Client: The site on this Fis family transcriptional regulator from Salinivibrio mixes charged and greasy side chains along a helix and a strand. How can a minibinder cover the greasy parts without burying charges that have no partner?

The target sequence is: MRKTDKKYDKAIREALTDVCELTMEKVEGFEWLTHEVNYQRFPQSLTVRLMFKDRQTLASFEQSDDYQPALDDMQSRLAAAGVTLKNITRHVQLGTL

The starting binder, 92 residues long, is: SLVKKKVRRAIMLGAMQARMFIASLENWIKYGEDLDEEDIKDLKEEKKEAKKFFKKFLDFLEKHDKLKSDEERKELLKVFNKPKNEFLELIN

Folding the sequences together gives this model.
Amino acid sequence: MRKTDKKYDKAIREALTDVCELTMEKVEGFEWLTHEVNYQRFPQSLTVRLMFKDRQTLASFEQSDDYQPALDDMQSRLAAAGVTLKNITRHVQLGTL
Amino acid sequence: SLVKKKVRRAIMLGAMQARMFIASLENWIKYGEDLDEEDIKDLKEEKKEAKKFFKKFLDFLEKHDKLKSDEERKELLKVFNKPKNEFLELIN
């Protein structure tokens, strides 16, 4: 495990904690998020999966005016943590429990 | 109640931080570069410890959801802060 990988790991967890807190406050039906990253393909391999109670709340969020701002916020928080993603949409998945 | 919502969110957020740390360890086990057998053993032991905190935080959430008064919720949050801070020290 490289020192720089460990630093990014902590920074990503902290940024995604903030994303999770904001999403819990603003988005009905949101339950959890999780992430996956392969540090041999960093940062392009970073994937964040937003988990919803059911298909209805997921679809409602995806079609809402809150969807793009939420992705923009995630991109911004990750950028502040040193993780620059050119196209945040390629890194975000929506799922159900 | 506003207190019920705030306390529940604080406990849930702690559980989420534990889950994210577990996910991080799983990523290292799966994709870690140049890990020997001892490194994998250490990561798995750390994951086991993190899972104990995750379970504990879920137990706090279950306890919270059964409480009837805001005074009880505030007291539960004070009790929750100790294992939460122990967990944050673990992952620092």

Consultant: Its first helix lies across both kinds of surface. Every swap is in the binder, and each trial is compared with the parent, the best design so far. The structures and binding outcomes are all computational predictions, not measured by experiment.

Client: What does M20L do, in the first helix?

Consultant: It scores above the parent and is kept. Leucine touches the same target residues as methionine: R13, L16, T17 and L33. Binder N27 also gains a hydrogen bond to the backbone of target V37. A less flexible hydrophobic side chain may fill this space at lower cost.

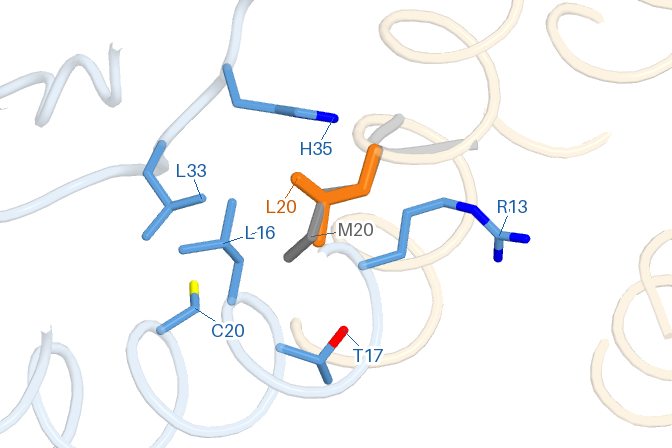
M20L, with the old side chain gray, the new one orange, and target residues including R13, L16 and L33 blue. These views use one predicted model apiece and draw its polar contacts as dashes; only those that persist from model to model count as bonds in the text.

Client: And N27L, farther along that helix?

Consultant: It is expected to be a much weaker binder. Asparagine rests against target E36 and V37 and makes that backbone bond, which a leucine side chain cannot. That may be the cause, but the variant has no reliable placement to inspect.

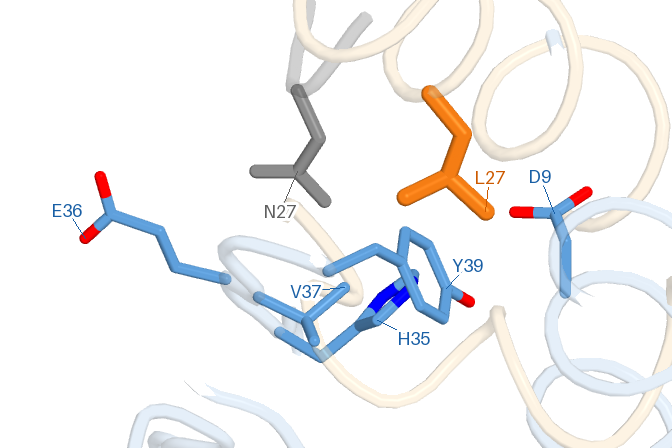
N27L laid onto the parent's pose, near target H35, E36 and V37.

Client: What about N27Q?

Consultant: That comes out behind in the prediction. Glutamine still touches target E36 but loses both the packing and the hydrogen bond with V37. The amide survives, so its extra reach is the likely problem.

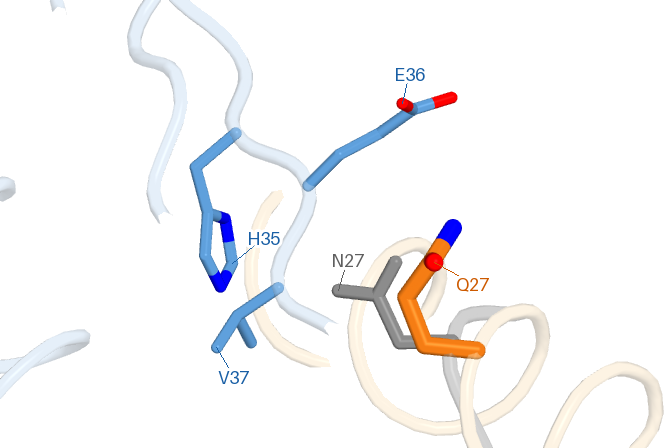
N27Q beside target H35, E36 and V37.

Client: How does L20R fare?

Consultant: It scores far below the parent, and its bound position is uncertain. Leucine lies against target L16 and L33, with R13 alongside. Arginine would presumably bring a positive charge into greasy surroundings, next to another positive charge.

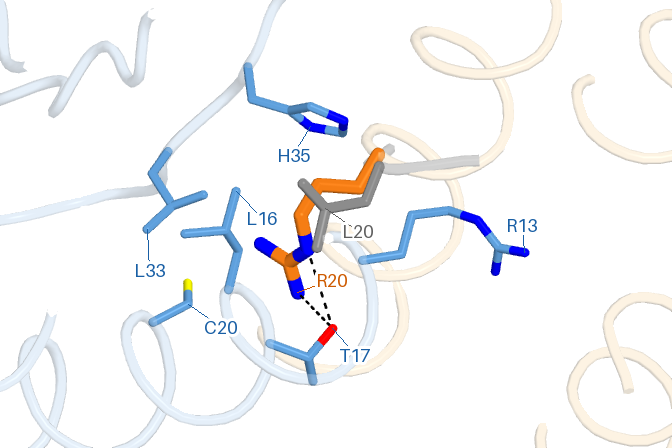
L20R among target R13, L16, T17 and L33.

Client: What happens with R9N, early in the first helix?

Consultant: It comes out ahead in the prediction and becomes the parent. Arginine packs against target E25, whereas asparagine only grazes M24 and E25. These contacts don't explain the gain.

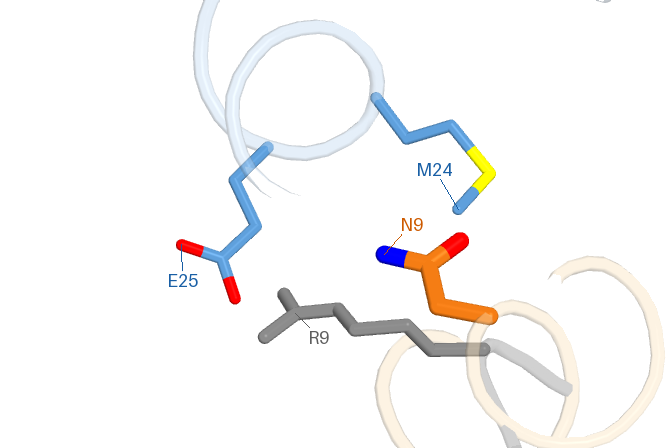
R9N near target M24 and E25.

Client: And S24L, in the same helix?

Consultant: A much weaker binder is expected. Serine hydrogen-bonds to target D9, while leucine merely presses against it. Covering a carboxylate while removing its partner is probably costly, and a new bond from binder E33 to target Q40 doesn't compensate.

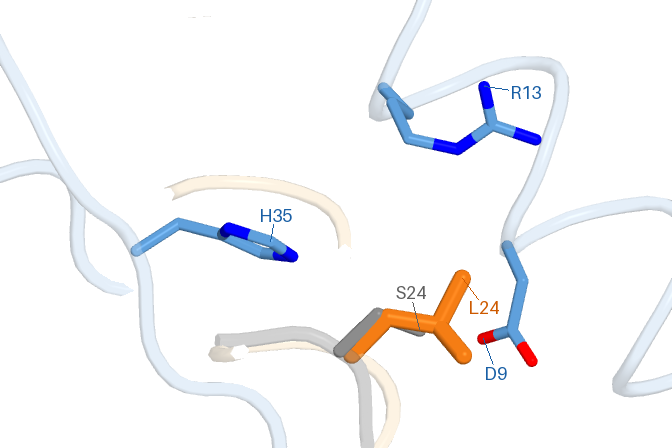
S24L with target D9, R13 and H35.

Client: Suppose R19S and N27E come together with I91F, in the third helix?

Consultant: The set scores below the parent. S19 settles against target W32, which arginine only brushes, and position 91 stays marginal to target R13. E27 touches target V37 without the backbone bond, and binder K30 loses its salt bridge to target E36. Those losses may matter, but no swap can be blamed alone.

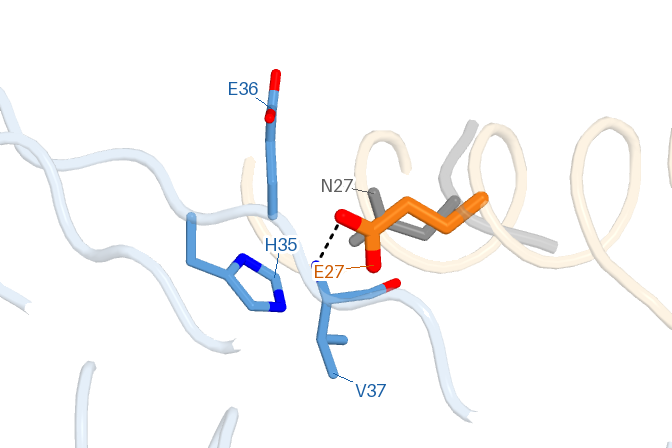
N27E near target H35, E36 and V37.

Client: What does L13E do, back in the first helix?

Consultant: It comes out behind in the prediction. Leucine covers target T17, E21 and M24. Glutamate keeps only E21, an acid like itself, so lost packing and repulsion probably both contribute.

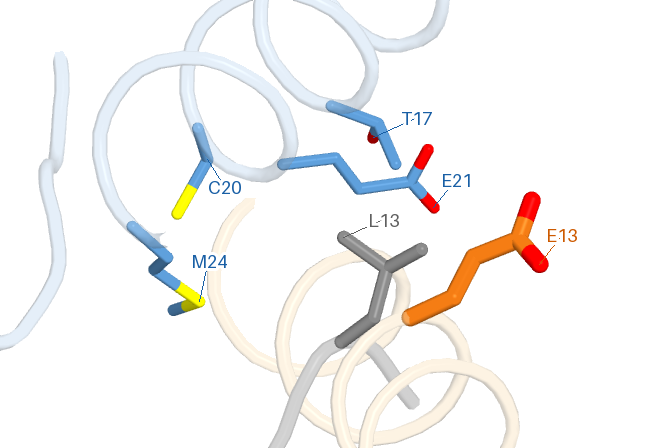
L13E facing target T17, E21 and M24.

Client: How about S24R?

Consultant: It scores far below the parent. Arginine replaces serine's hydrogen bond with a salt bridge to target D9, but also approaches the positive target R13, which loses contact with binder F21. Taken with S24L, this suggests there is little room here, even for a complementary charge.

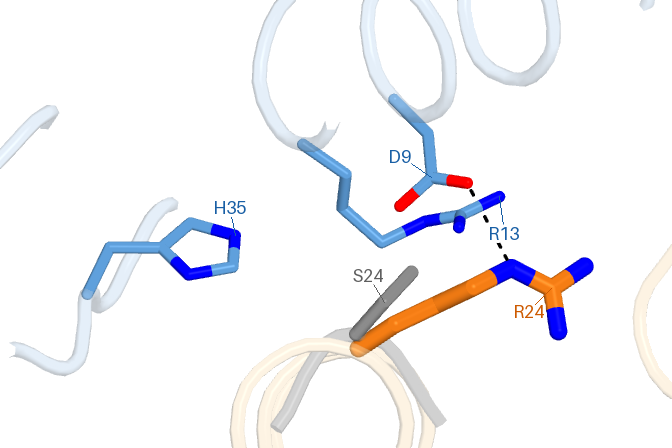
S24R with target D9, R13 and H35.

Client: And L20Y?

Consultant: Tyrosine is expected to make a far weaker binder. It gains a hydrogen bond to the backbone of target L33 but gives up leucine's contact with target L16. Binder M16 and F21 lose packing too, as though the ring were too bulky to let the helix settle.

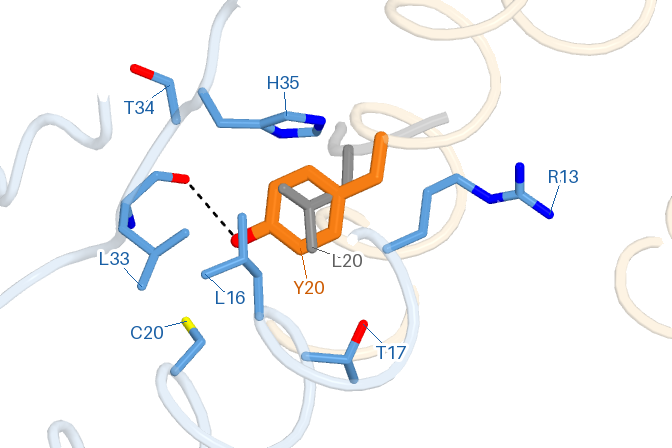
L20Y among target R13, L16, L33 and H35.

Client: What about N92Q, at the binder's tail?

Consultant: It scores about level with the parent, which stays. Either amide only skims target K10, so little changes at the interface.

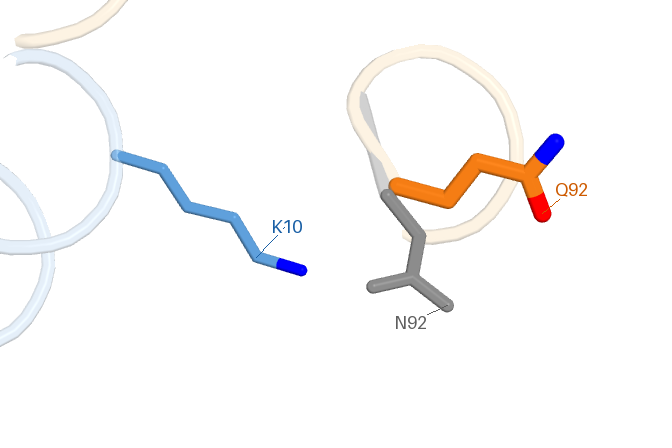
N92Q near target K10.

Client: How does W28F do, late in the first helix?

Consultant: This swap scores above the parent and is carried forward. Phenylalanine keeps tryptophan's contacts with target M1, D5, D9 and Y39 and adds K6, while binder S24 gains a hydrogen bond to target H35. The smaller ring may fit more comfortably.

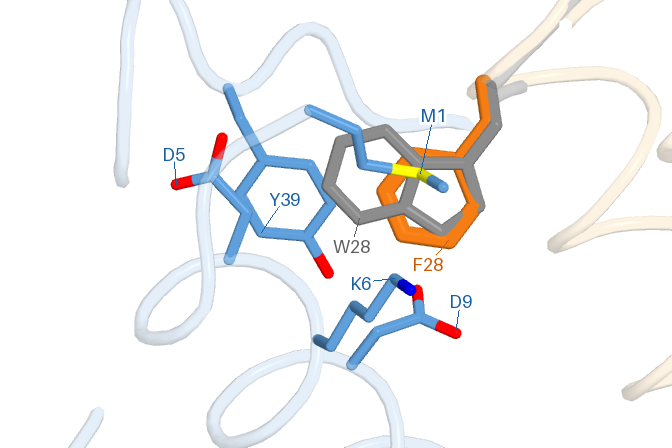
W28F surrounded by target M1, D5, K6, D9 and Y39.

Client: And M16S, midway along that helix?

Consultant: The prediction is essentially unchanged, so methionine stays. It lies against target C20 and W32, which serine scarcely reaches. Apparently this position can do without a long hydrophobic side chain.

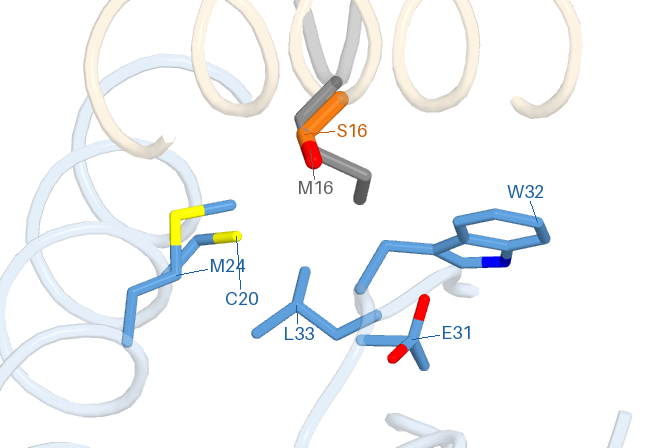
M16S near target C20, M24 and W32.

Client: What if R19Y and K30M are combined with L43V, in the second helix?

Consultant: They come out far behind in the prediction, with no dependable bound arrangement. In the parent, R19 rests on target W32, K30 pairs with target E36, and L43 just reaches target M1. Methionine cannot keep that salt bridge, but the three effects can't be separated.

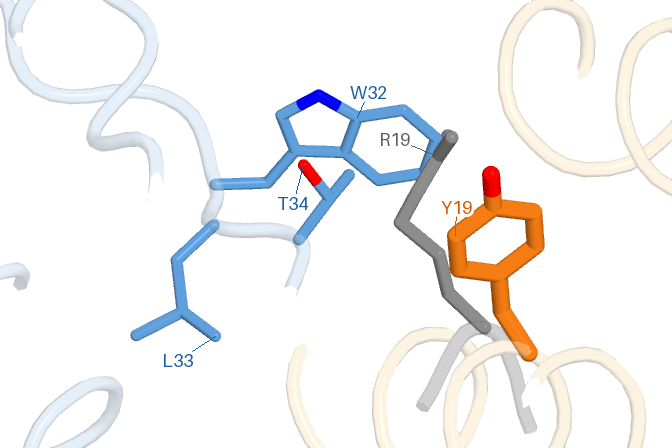
R19Y beside target W32, L33 and T34.

Client: What about M16T, L25R and I29L, all in the first helix?

Consultant: Together they are expected to give a stronger binder, and all are kept. T16 holds on to target C20 and trades W32 for L33. Where L25 has no consistent contact, R25 forms a salt bridge with target D9, though close to the like-charged target R13. Position 29 has no lasting contact either way. Elsewhere, binder R8 pairs with target E31, and binder D39 and L43 engage target M1. The added pairings plausibly help, but the credit belongs to the set.

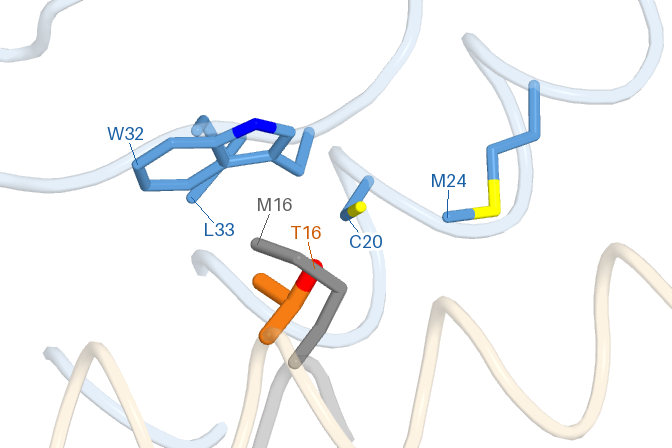
M16T near target C20, W32 and L33.

Client: And Y31V, at the end of that helix?

Consultant: It scores far below the parent. Tyrosine spans target E36, V37 and N38, hydrogen-bonds to E36, and bonds through its backbone to target Q40. Valine only brushes N38 and Q40, and seems too short to replace the ring and its hydroxyl.

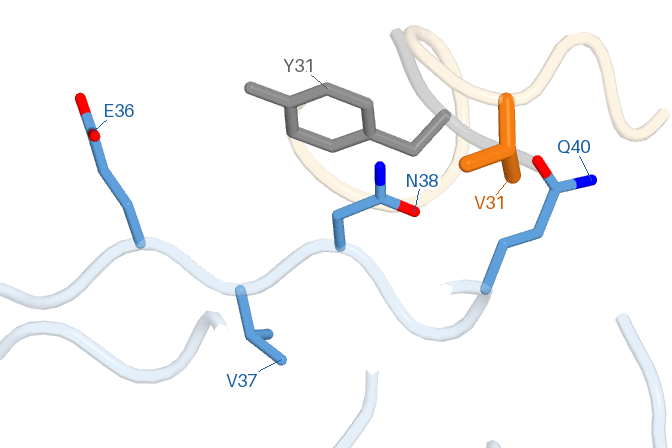
Y31V by target E36, V37, N38 and Q40.

Client: How do L13D and F28I fare with E33D, in the loop after the first helix?

Consultant: That combination comes out far behind in the prediction. D13 loses leucine's packing on target T17, C20 and E21 and puts an acid near E21. I28 keeps only target M1 of the ring's partners, while position 33 still touches target Q40. The first two swaps are the likelier causes, though neither is isolated.

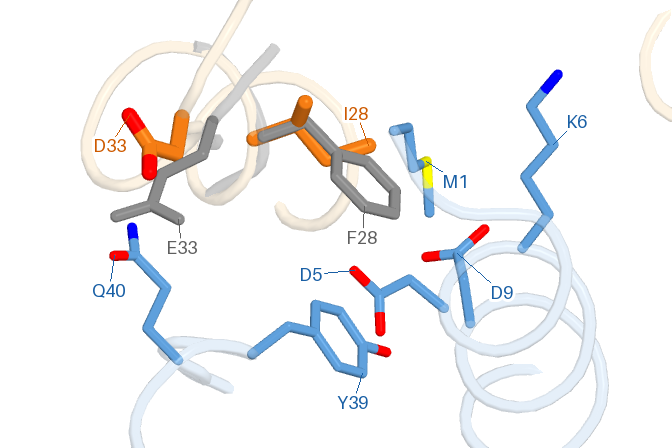
F28I and E33D with target M1, D5, D9, Y39 and Q40.

Client: Which design is best overall?

Consultant: The one carrying R9N, M16T, M20L, L25R, W28F and I29L. It scores far above the start, and its interface is predicted with confidence.

Its sequence is: SLVKKKVRNAIMLGATQARLFIASRENFLKYGEDLDEEDIKDLKEEKKEAKKFFKKFLDFLEKHDKLKSDEERKELLKVFNKPKNEFLELIN

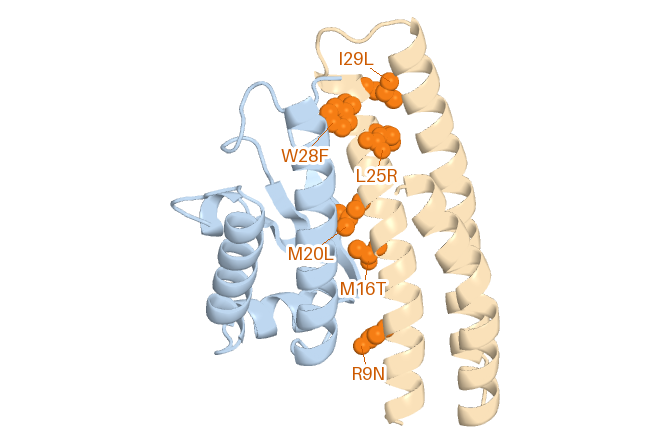
The final complex, with the target pale blue, the binder pale orange and side chains that differ from the start as orange spheres.

Client: So what does this target want from a binder?

Consultant: The predictions favor one helix carrying most of the interface with closely sized side chains. They favor leucine at binder position 20, against target L16 and L33, and at 13, beside target E21. Aromatic rings suit the far end: phenylalanine at 28, near target M1 and Y39, and tyrosine at 31, along target E36 to N38.

Short polar residues are preferred in between, with serine at 24 for target D9 and asparagine at 27 by target V37. Binder R8, R25 and K30 pair with target acids, although their separate worth is untested. Position 9 does better with asparagine than arginine, and 16 tolerates a small polar side chain.

The predictions argue against an acid at 13, arginine or tyrosine at 20, bulk at 24, a longer or greasy residue at 27, and valine at 31. A new hydrogen bond or salt bridge is no assurance of a gain when the packing around it suffers.